Interviewer: What is the target, and where does the binder sit?

Designer: It is a cold-shock domain protein from Gammaproteobacteria. The binder, an antibody Fv, is modelled against aromatic side chains on its strands and the loops nearby.

Interviewer: The target sequence is: MQTGVVKWFNNAKGYGFILSDIGHVDIFAHYSAIEMEGYRTLKAGQCVSYETVDGAKGLHASHIKLLETVHVPTAQFNDNKQAEPTKRSNLSESAETT

The starting design is: VH: QVQLQESGPGLVKPSETLSLTCTVSGFSISDYILHWVRQAPGKGLEWLGVINYGGDTDYNTPFTSRLTISVDTSKNQFSLKLSSVTAADTAVYYCARTDLTAMEHWGQGTLVTVSS VL: EIVLTQSPDFQSVTPKEKVTITCRASQSVSFFFHWYQQKPDQSPKLLIKHTSTLASGIPSRFSGSGSGTDFTLTINSLEAEDAATYYCQQSLENPETFGQGTKLEIK

Co-folded model of the target and the binder:
Amino acid sequence: MQTGVVKWFNNAKGYGFILSDIGHVDIFAHYSAIEMEGYRTLKAGQCVSYETVDGAKGLHASHIKLLETVHVPTAQFNDNKQAEPTKRSNLSESAETT
Amino acid sequence: QVQLQESGPGLVKPSETLSLTCTVSGFSISDYILHWVRQAPGKGLEWLGVINYGGDTDYNTPFTSRLTISVDTSKNQFSLKLSSVTAADTAVYYCARTDLTAMEHWGQGTLVTVSS
Amino acid sequence: EIVLTQSPDFQSVTPKEKVTITCRASQSVSFFFHWYQQKPDQSPKLLIKHTSTLASGIPSRFSGSGSGTDFTLTINSLEAEDAATYYCQQSLENPETFGQGTKLEIK
């Protein structure tokens, strides 16, 4: 079991990334792996627990659960301001930090 | 077996609304991410928009004022309406399903011609 | 908007030859990069997902490679049935976009 903070999540497409607390690695998050009632979605800044599974092209999260503690989104203070419509372009290749 | 099938009128008059339905089988549309893609005759593929398992949509920018994608979960169908059509909207229209991030399943496509 | 530029637009090839098609993205897309095959009067068919993973039922003569912005589809021993138009596609950001297509014909 690992913990991290949601970096971003695209609601319409049902996927995004978690930034791991240890190692600061981008972890792919798909809606089918989210364990919650109702509409399975995430928001930037939410703290989550998850397990990692090696996917075809990187680490995928499984058993994603919201943690009761809300992490202050560091993404608001990184390069993300310039990437409002392009946050997702920081993806899987670790083109992080906009 | 996963299947998608487009249906609707093959001919639509200019300025009217193009309306298509995608009927699916082998899965519940409420569990997946669904797309509309079109292809003008002799041209490439153009993404129109997406609707997710929770009913949220996102549309290609040129279509935001004219396009509506919706679901009918009781019929296991989702639909496309494109208003104020012109000849430039003549195309084969495809519905497709994403499994992870790629469109793994496609309908056969239906040709819609916009003509007087 | 992410622009995908394929090369070549058209290629006439002999069976059993190795074929290479390239696609360049205007920004990094790697994991969100896919290849589709389309035969005349048919719907597109997923060939390769996530840069290099073969889709179900796709022959092993097809392979994908690349990272970041530069991607390659390879057909290692062309079969006659591979005559088609090939499209690259990105699903990283909306609008999702396709390359302009590469038409392969058999000599």

How should we read the comparisons?

Designer: Structures and effects alike come from computed predictions, not measurements. Numbering is sequential along each chain. Binder residues carry VH or VL, and all others are the target's.

Interviewer: We begin with VL Phe31Gly, removing a ring that rests on Phe28 and Lys57. Is that harmful or helpful?

Designer: Neither, the prediction suggests. Glycine makes no steady contact, so the ring seems dispensable. The starting design remains the incumbent.

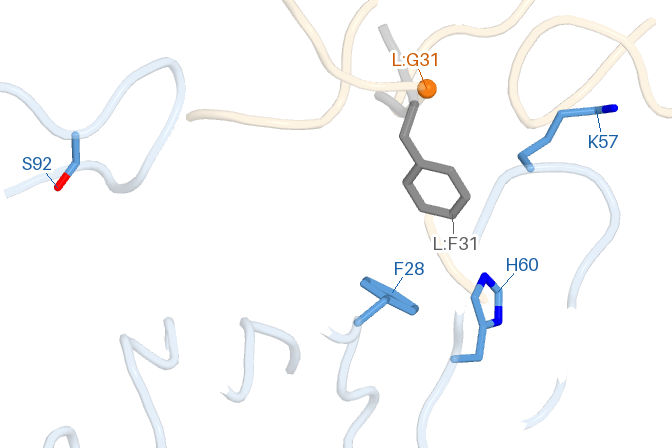
VL Phe31Gly is shown near Phe28 and Lys57, with the old side chain gray, the new residue orange and target residues blue. Dashes in these pictures mark polar contacts in a single prediction; only those that persist from model to model count as bonds in the text.

Interviewer: Does replacing that same ring through VL Phe31His raise, lower or preserve binding?

Designer: It preserves predicted binding, so the incumbent stays. Histidine touches Lys57 but not Phe28, and the pose shifts. New packing on Ala12 and Lys13 may offset lost aromatic contacts.

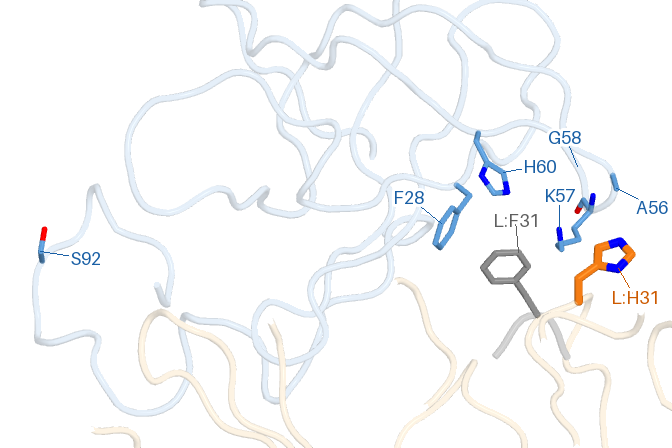
VL Phe31His is shown with Phe28, Lys57 and His60.

Interviewer: VH Tyr53Leu/Thr101Ser changes a tyrosine that contacts Tyr31, Tyr39 and Arg40, and a threonine lying against Tyr15 and Phe28. Stronger binder, weaker binder or no change?

Designer: A far weaker binder, as modelled. No reliable pose emerges. Both mutations shrink side chains that meet aromatic rings, but their effects cannot be separated.

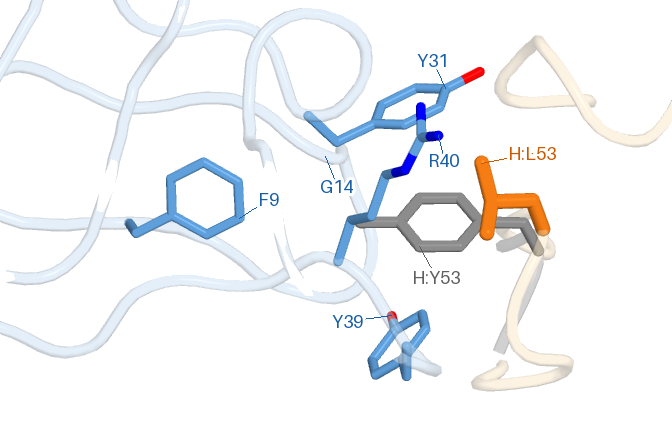
VH Tyr53Leu is shown with Tyr31, Tyr39 and Arg40.

Interviewer: VL Glu96Arg replaces a salt-bridge partner of Lys13. Is this variant worse than the incumbent?

Designer: Yes, it is predicted to be far worse, and its placement is uncertain. Arginine probably turns attraction to the positive lysine into repulsion.

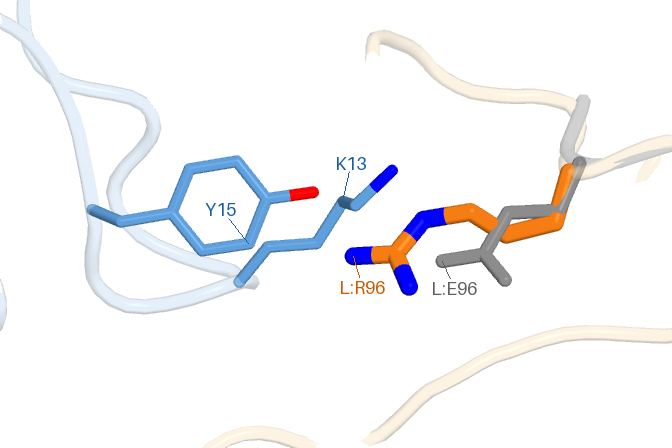
VL Glu96Arg is overlaid on the earlier pose beside Lys13 and Tyr15.

Interviewer: In VL Phe32Tyr/Thr53Val, the original phenylalanine nestles among Tyr15, Phe17 and Phe28, while the threonine has no steady contact. Would the variant outcompete the incumbent?

Designer: No, it would be expected to lose. There is no dependable pose to inspect. An added hydroxyl may suit that aromatic patch poorly, though the valine could also matter.

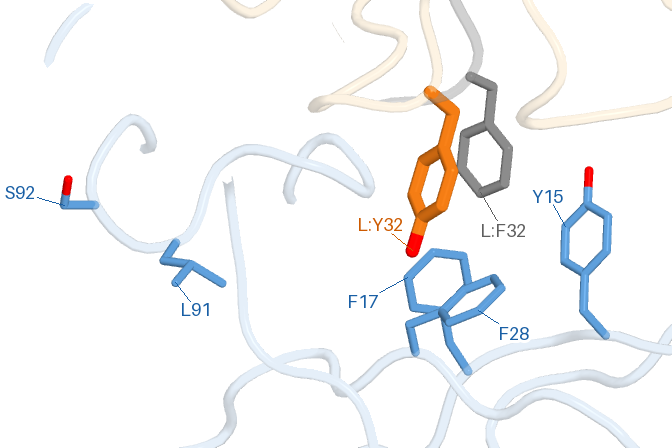
VL Phe32Tyr is shown with Tyr15, Phe17 and Phe28.

Interviewer: VH Tyr53His replaces the ring that meets Tyr31, Tyr39 and Arg40 and hydrogen-bonds to the Arg40 backbone. Harmful or helpful?

Designer: Apparently neither in the model, so the tyrosine stays. The pose shifts, but histidine keeps the backbone bond and both tyrosine contacts, suggesting that another polar ring can do this job.

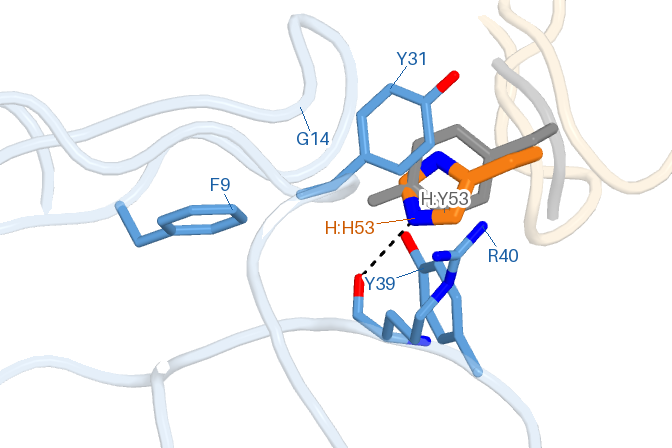
VH Tyr53His is shown with Tyr31, Tyr39 and Arg40.

Interviewer: VH Ile33Trp changes a side chain in contact with Lys13 and Tyr31. Does binding rise, fall or hold?

Designer: Predicted binding falls sharply, leaving no trustworthy pose. Tryptophan's double ring may be too bulky for the space between those residues.

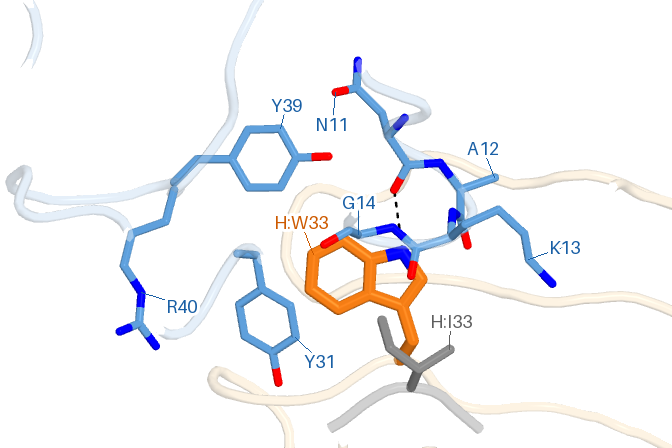
VH Ile33Trp is shown with Lys13, Tyr31 and Tyr39.

Interviewer: VH Thr98Gln alters a residue with no steady target contact. Would you sort it as stronger, weaker or unchanged?

Designer: Far stronger by prediction, and it becomes the incumbent. Glutamine hydrogen-bonds to the Lys13 backbone, probably because it reaches farther than threonine. The pose also shifts, bringing VL Phe32 and VL Leu92 against Trp8, and VL Asn94 snugly against Lys13.

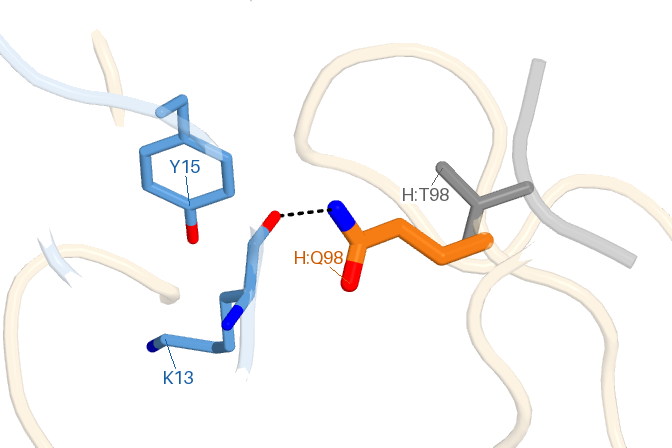
VH Thr98Gln is shown with Lys13 and Tyr15.

Interviewer: VH Thr101Glu/VL Gln27Asp changes the threonine on Tyr15 and Phe28, plus a glutamine without steady contact. Does it bind worse than the incumbent?

Designer: Yes, far worse in the prediction, with no convincing pose. Burying a charge against aromatic rings is a plausible cost, but this round isolates neither mutation.

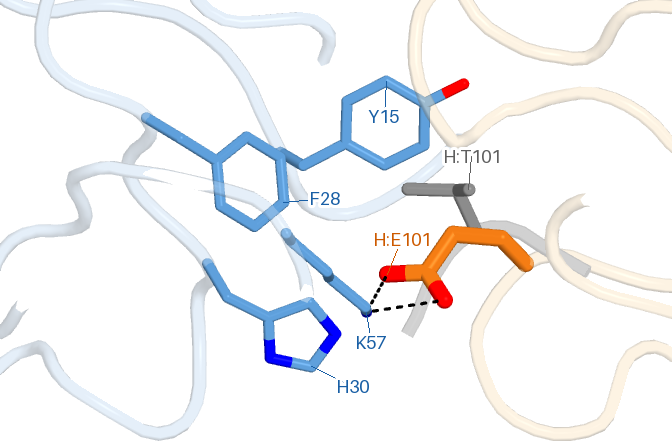
VH Thr101Glu is shown with Tyr15, Phe28 and His30.

Interviewer: VL His50Glu replaces a histidine that only grazes Lys57. Would it outcompete the incumbent?

Designer: Yes, it is predicted to, and we carry it forward. Glutamate settles against Lys57, plausibly drawn by the opposite charge, although no salt bridge appears. VL Phe31 also gains contact with Phe17.

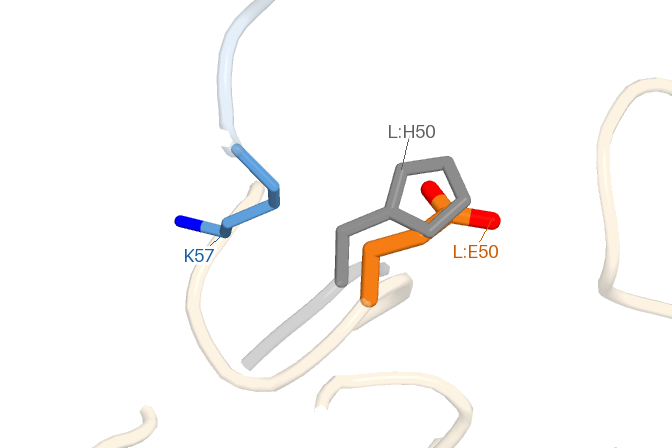
VL His50Glu is shown with Lys57.

Interviewer: In VH Asp58Leu/VL Ser52Gln, the original aspartate brushes Ala12 and the serine hydrogen-bonds to Lys57. Is the pair harmful or helpful?

Designer: Harmful, according to the model. Leucine lies against Ala12 and Lys13, but glutamine loses the Lys57 bond and merely skims Ala56. VL Asn94 also lets go of Lys13. The lost hydrogen bonds may outweigh the added packing.

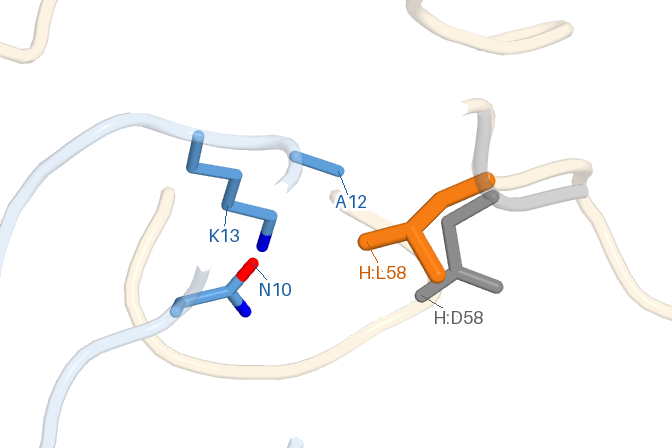
VH Asp58Leu is shown with Asn10, Ala12 and Lys13.

Interviewer: VH Asp31Asn changes a residue whose backbone hydrogen-bonds to the target's Tyr31. Does it raise, lower or preserve binding?

Designer: It preserves computed binding and is not adopted. The bond survives, presumably because it does not depend on the side chain.

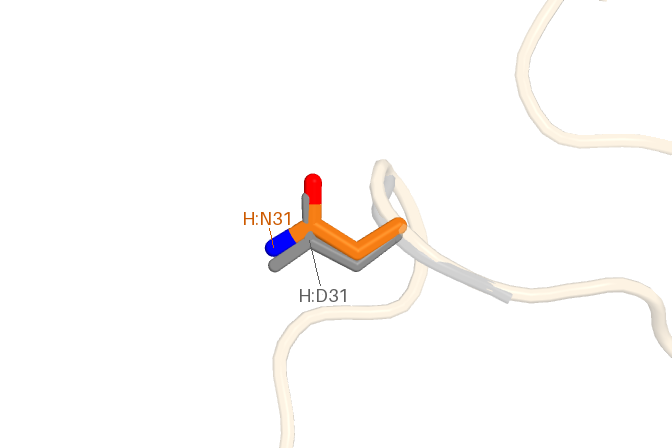
VH Asp31Asn is shown with the old binder overlaid on the new pose and no target residue close enough to draw.

Interviewer: VH Gly54Ile/VL Asn94Thr changes a glycine that hardly reaches Tyr39 and an asparagine that rests on and hydrogen-bonds to Lys13. Stronger, weaker or no change?

Designer: Much weaker, as predicted. Isoleucine meets Tyr39, while threonine stays against Lys13 without the hydrogen bond. VL Phe32 loses Trp8. New contacts with Ala12 and Asn10 apparently cannot compensate, and either mutation could be responsible.

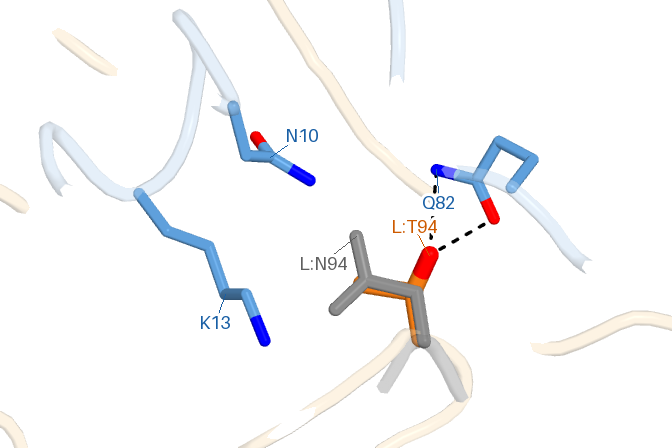
VL Asn94Thr is shown near Asn10 and Lys13, with the old binder overlaid on the new pose.

Interviewer: Take VL Ser91Ile/Leu92Asp. The serine's backbone hydrogen-bonds to Lys13 and Tyr15, its hydroxyl bonds to Tyr15, and the leucine leans on Trp8. Is the variant worse than the incumbent?

Designer: Yes, modelled binding is far worse. Isoleucine sits against Tyr15 but keeps only the backbone bond to it, and aspartate scarcely reaches Trp8. VL Phe31 and VL Phe32 lose aromatic contacts too, so the pair probably disturbs both hydrogen bonding and hydrophobic packing.

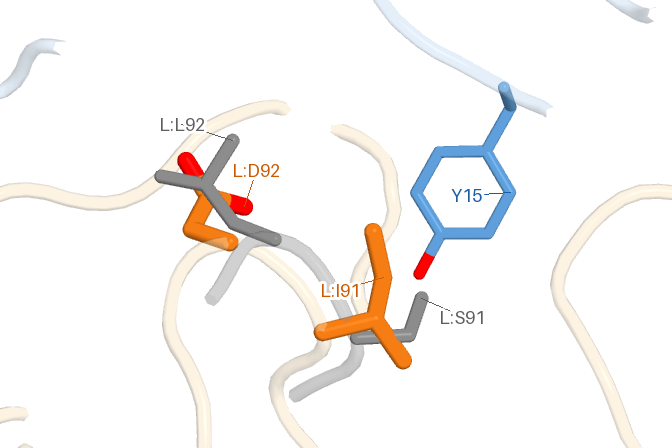
VL Ser91Ile/Leu92Asp is shown near Tyr15, with the old binder overlaid on the new pose.

Interviewer: VH Ile33Val/VL Asn94Asp changes the isoleucine against Lys13 and Tyr31, and the asparagine bonded to Lys13. Would it outcompete the incumbent?

Designer: Yes, the model suggests it would, and it takes over. Valine keeps both contacts, while aspartate forms a salt bridge with Lys13 and a hydrogen bond to Asn10. VH Asn52 gains a bond to the Ala12 backbone, though VL Glu50 loses its packing against Lys57. The new charge pair is a plausible explanation, but neither mutation is tested alone.

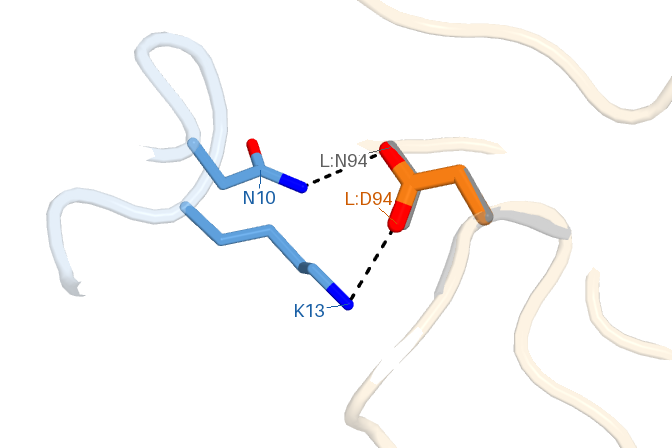
VL Asn94Asp is shown near Asn10 and Lys13, with the old binder overlaid on the new pose.

Interviewer: VH Asp58Tyr replaces the aspartate that brushes Ala12. Harmful or helpful?

Designer: Neither, by prediction, so the incumbent stands. Tyrosine reaches Ser89, outside the main site, and that contact seems to add little.

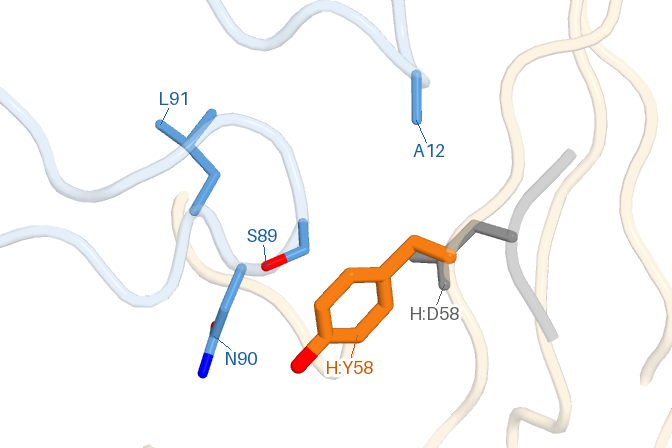
VH Asp58Tyr is shown with Ala12 and Ser89.

Interviewer: VH Tyr32Pro replaces a ring in faint contact with the target's Tyr31. Does it raise, lower or preserve binding?

Designer: It lowers predicted binding. Proline makes no steady contact, and the pose shifts. VH Asp31 gains packing on Tyr31 and a salt bridge with Arg40, but VH Val33 and VH Tyr53 lose Tyr31, and VH Asn52 loses its Ala12 bond. Proline's constrained backbone may reshape the loop.

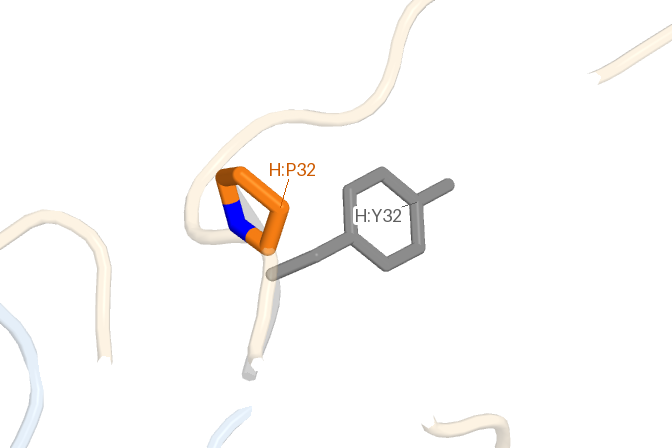
VH Tyr32Pro is shown with the old binder overlaid on the new pose and no target residue close enough to draw.

Interviewer: Which design is best overall?

Designer: The one carrying VH Ile33Val/Thr98Gln and VL His50Glu/Asn94Asp. It is predicted to bind far better than the start, with a confidently modelled interface.

Its sequence is: VH: QVQLQESGPGLVKPSETLSLTCTVSGFSISDYVLHWVRQAPGKGLEWLGVINYGGDTDYNTPFTSRLTISVDTSKNQFSLKLSSVTAADTAVYYCARQDLTAMEHWGQGTLVTVSS VL: EIVLTQSPDFQSVTPKEKVTITCRASQSVSFFFHWYQQKPDQSPKLLIKETSTLASGIPSRFSGSGSGTDFTLTINSLEAEDAATYYCQQSLEDPETFGQGTKLEIK

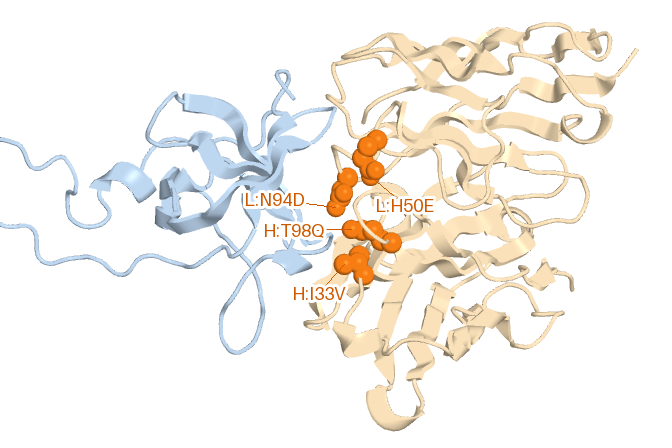
The final complex shows the target in pale blue, the binder in pale orange and the changed side chains as orange spheres.

Interviewer: So what does this target want from a binder?

Designer: The predictions favor surrounding Lys13 with partners: acids at VL 94 and VL 96 for its charge, and glutamine at VH 98 for its backbone. The aromatic face of Trp8, Tyr15, Phe17 and Phe28 appears to want uncharged packing from VL Phe32, VL Leu92, VH Leu100 and VH Thr101, with the small VL Ser91 hydrogen-bonding to Tyr15. A polar ring at VH 53 suits Tyr31 and Tyr39. Near Lys57, the predictions favor glutamate at VL 50 and retain the bond from VL Ser52.

They argue against a positive charge at VL 96, great bulk at VH 33 and proline at VH 32. Less certainly, because those mutations come in pairs, they also disfavor acids against the aromatic face and trading hydrogen bonds to the lysines for extra hydrophobic contact.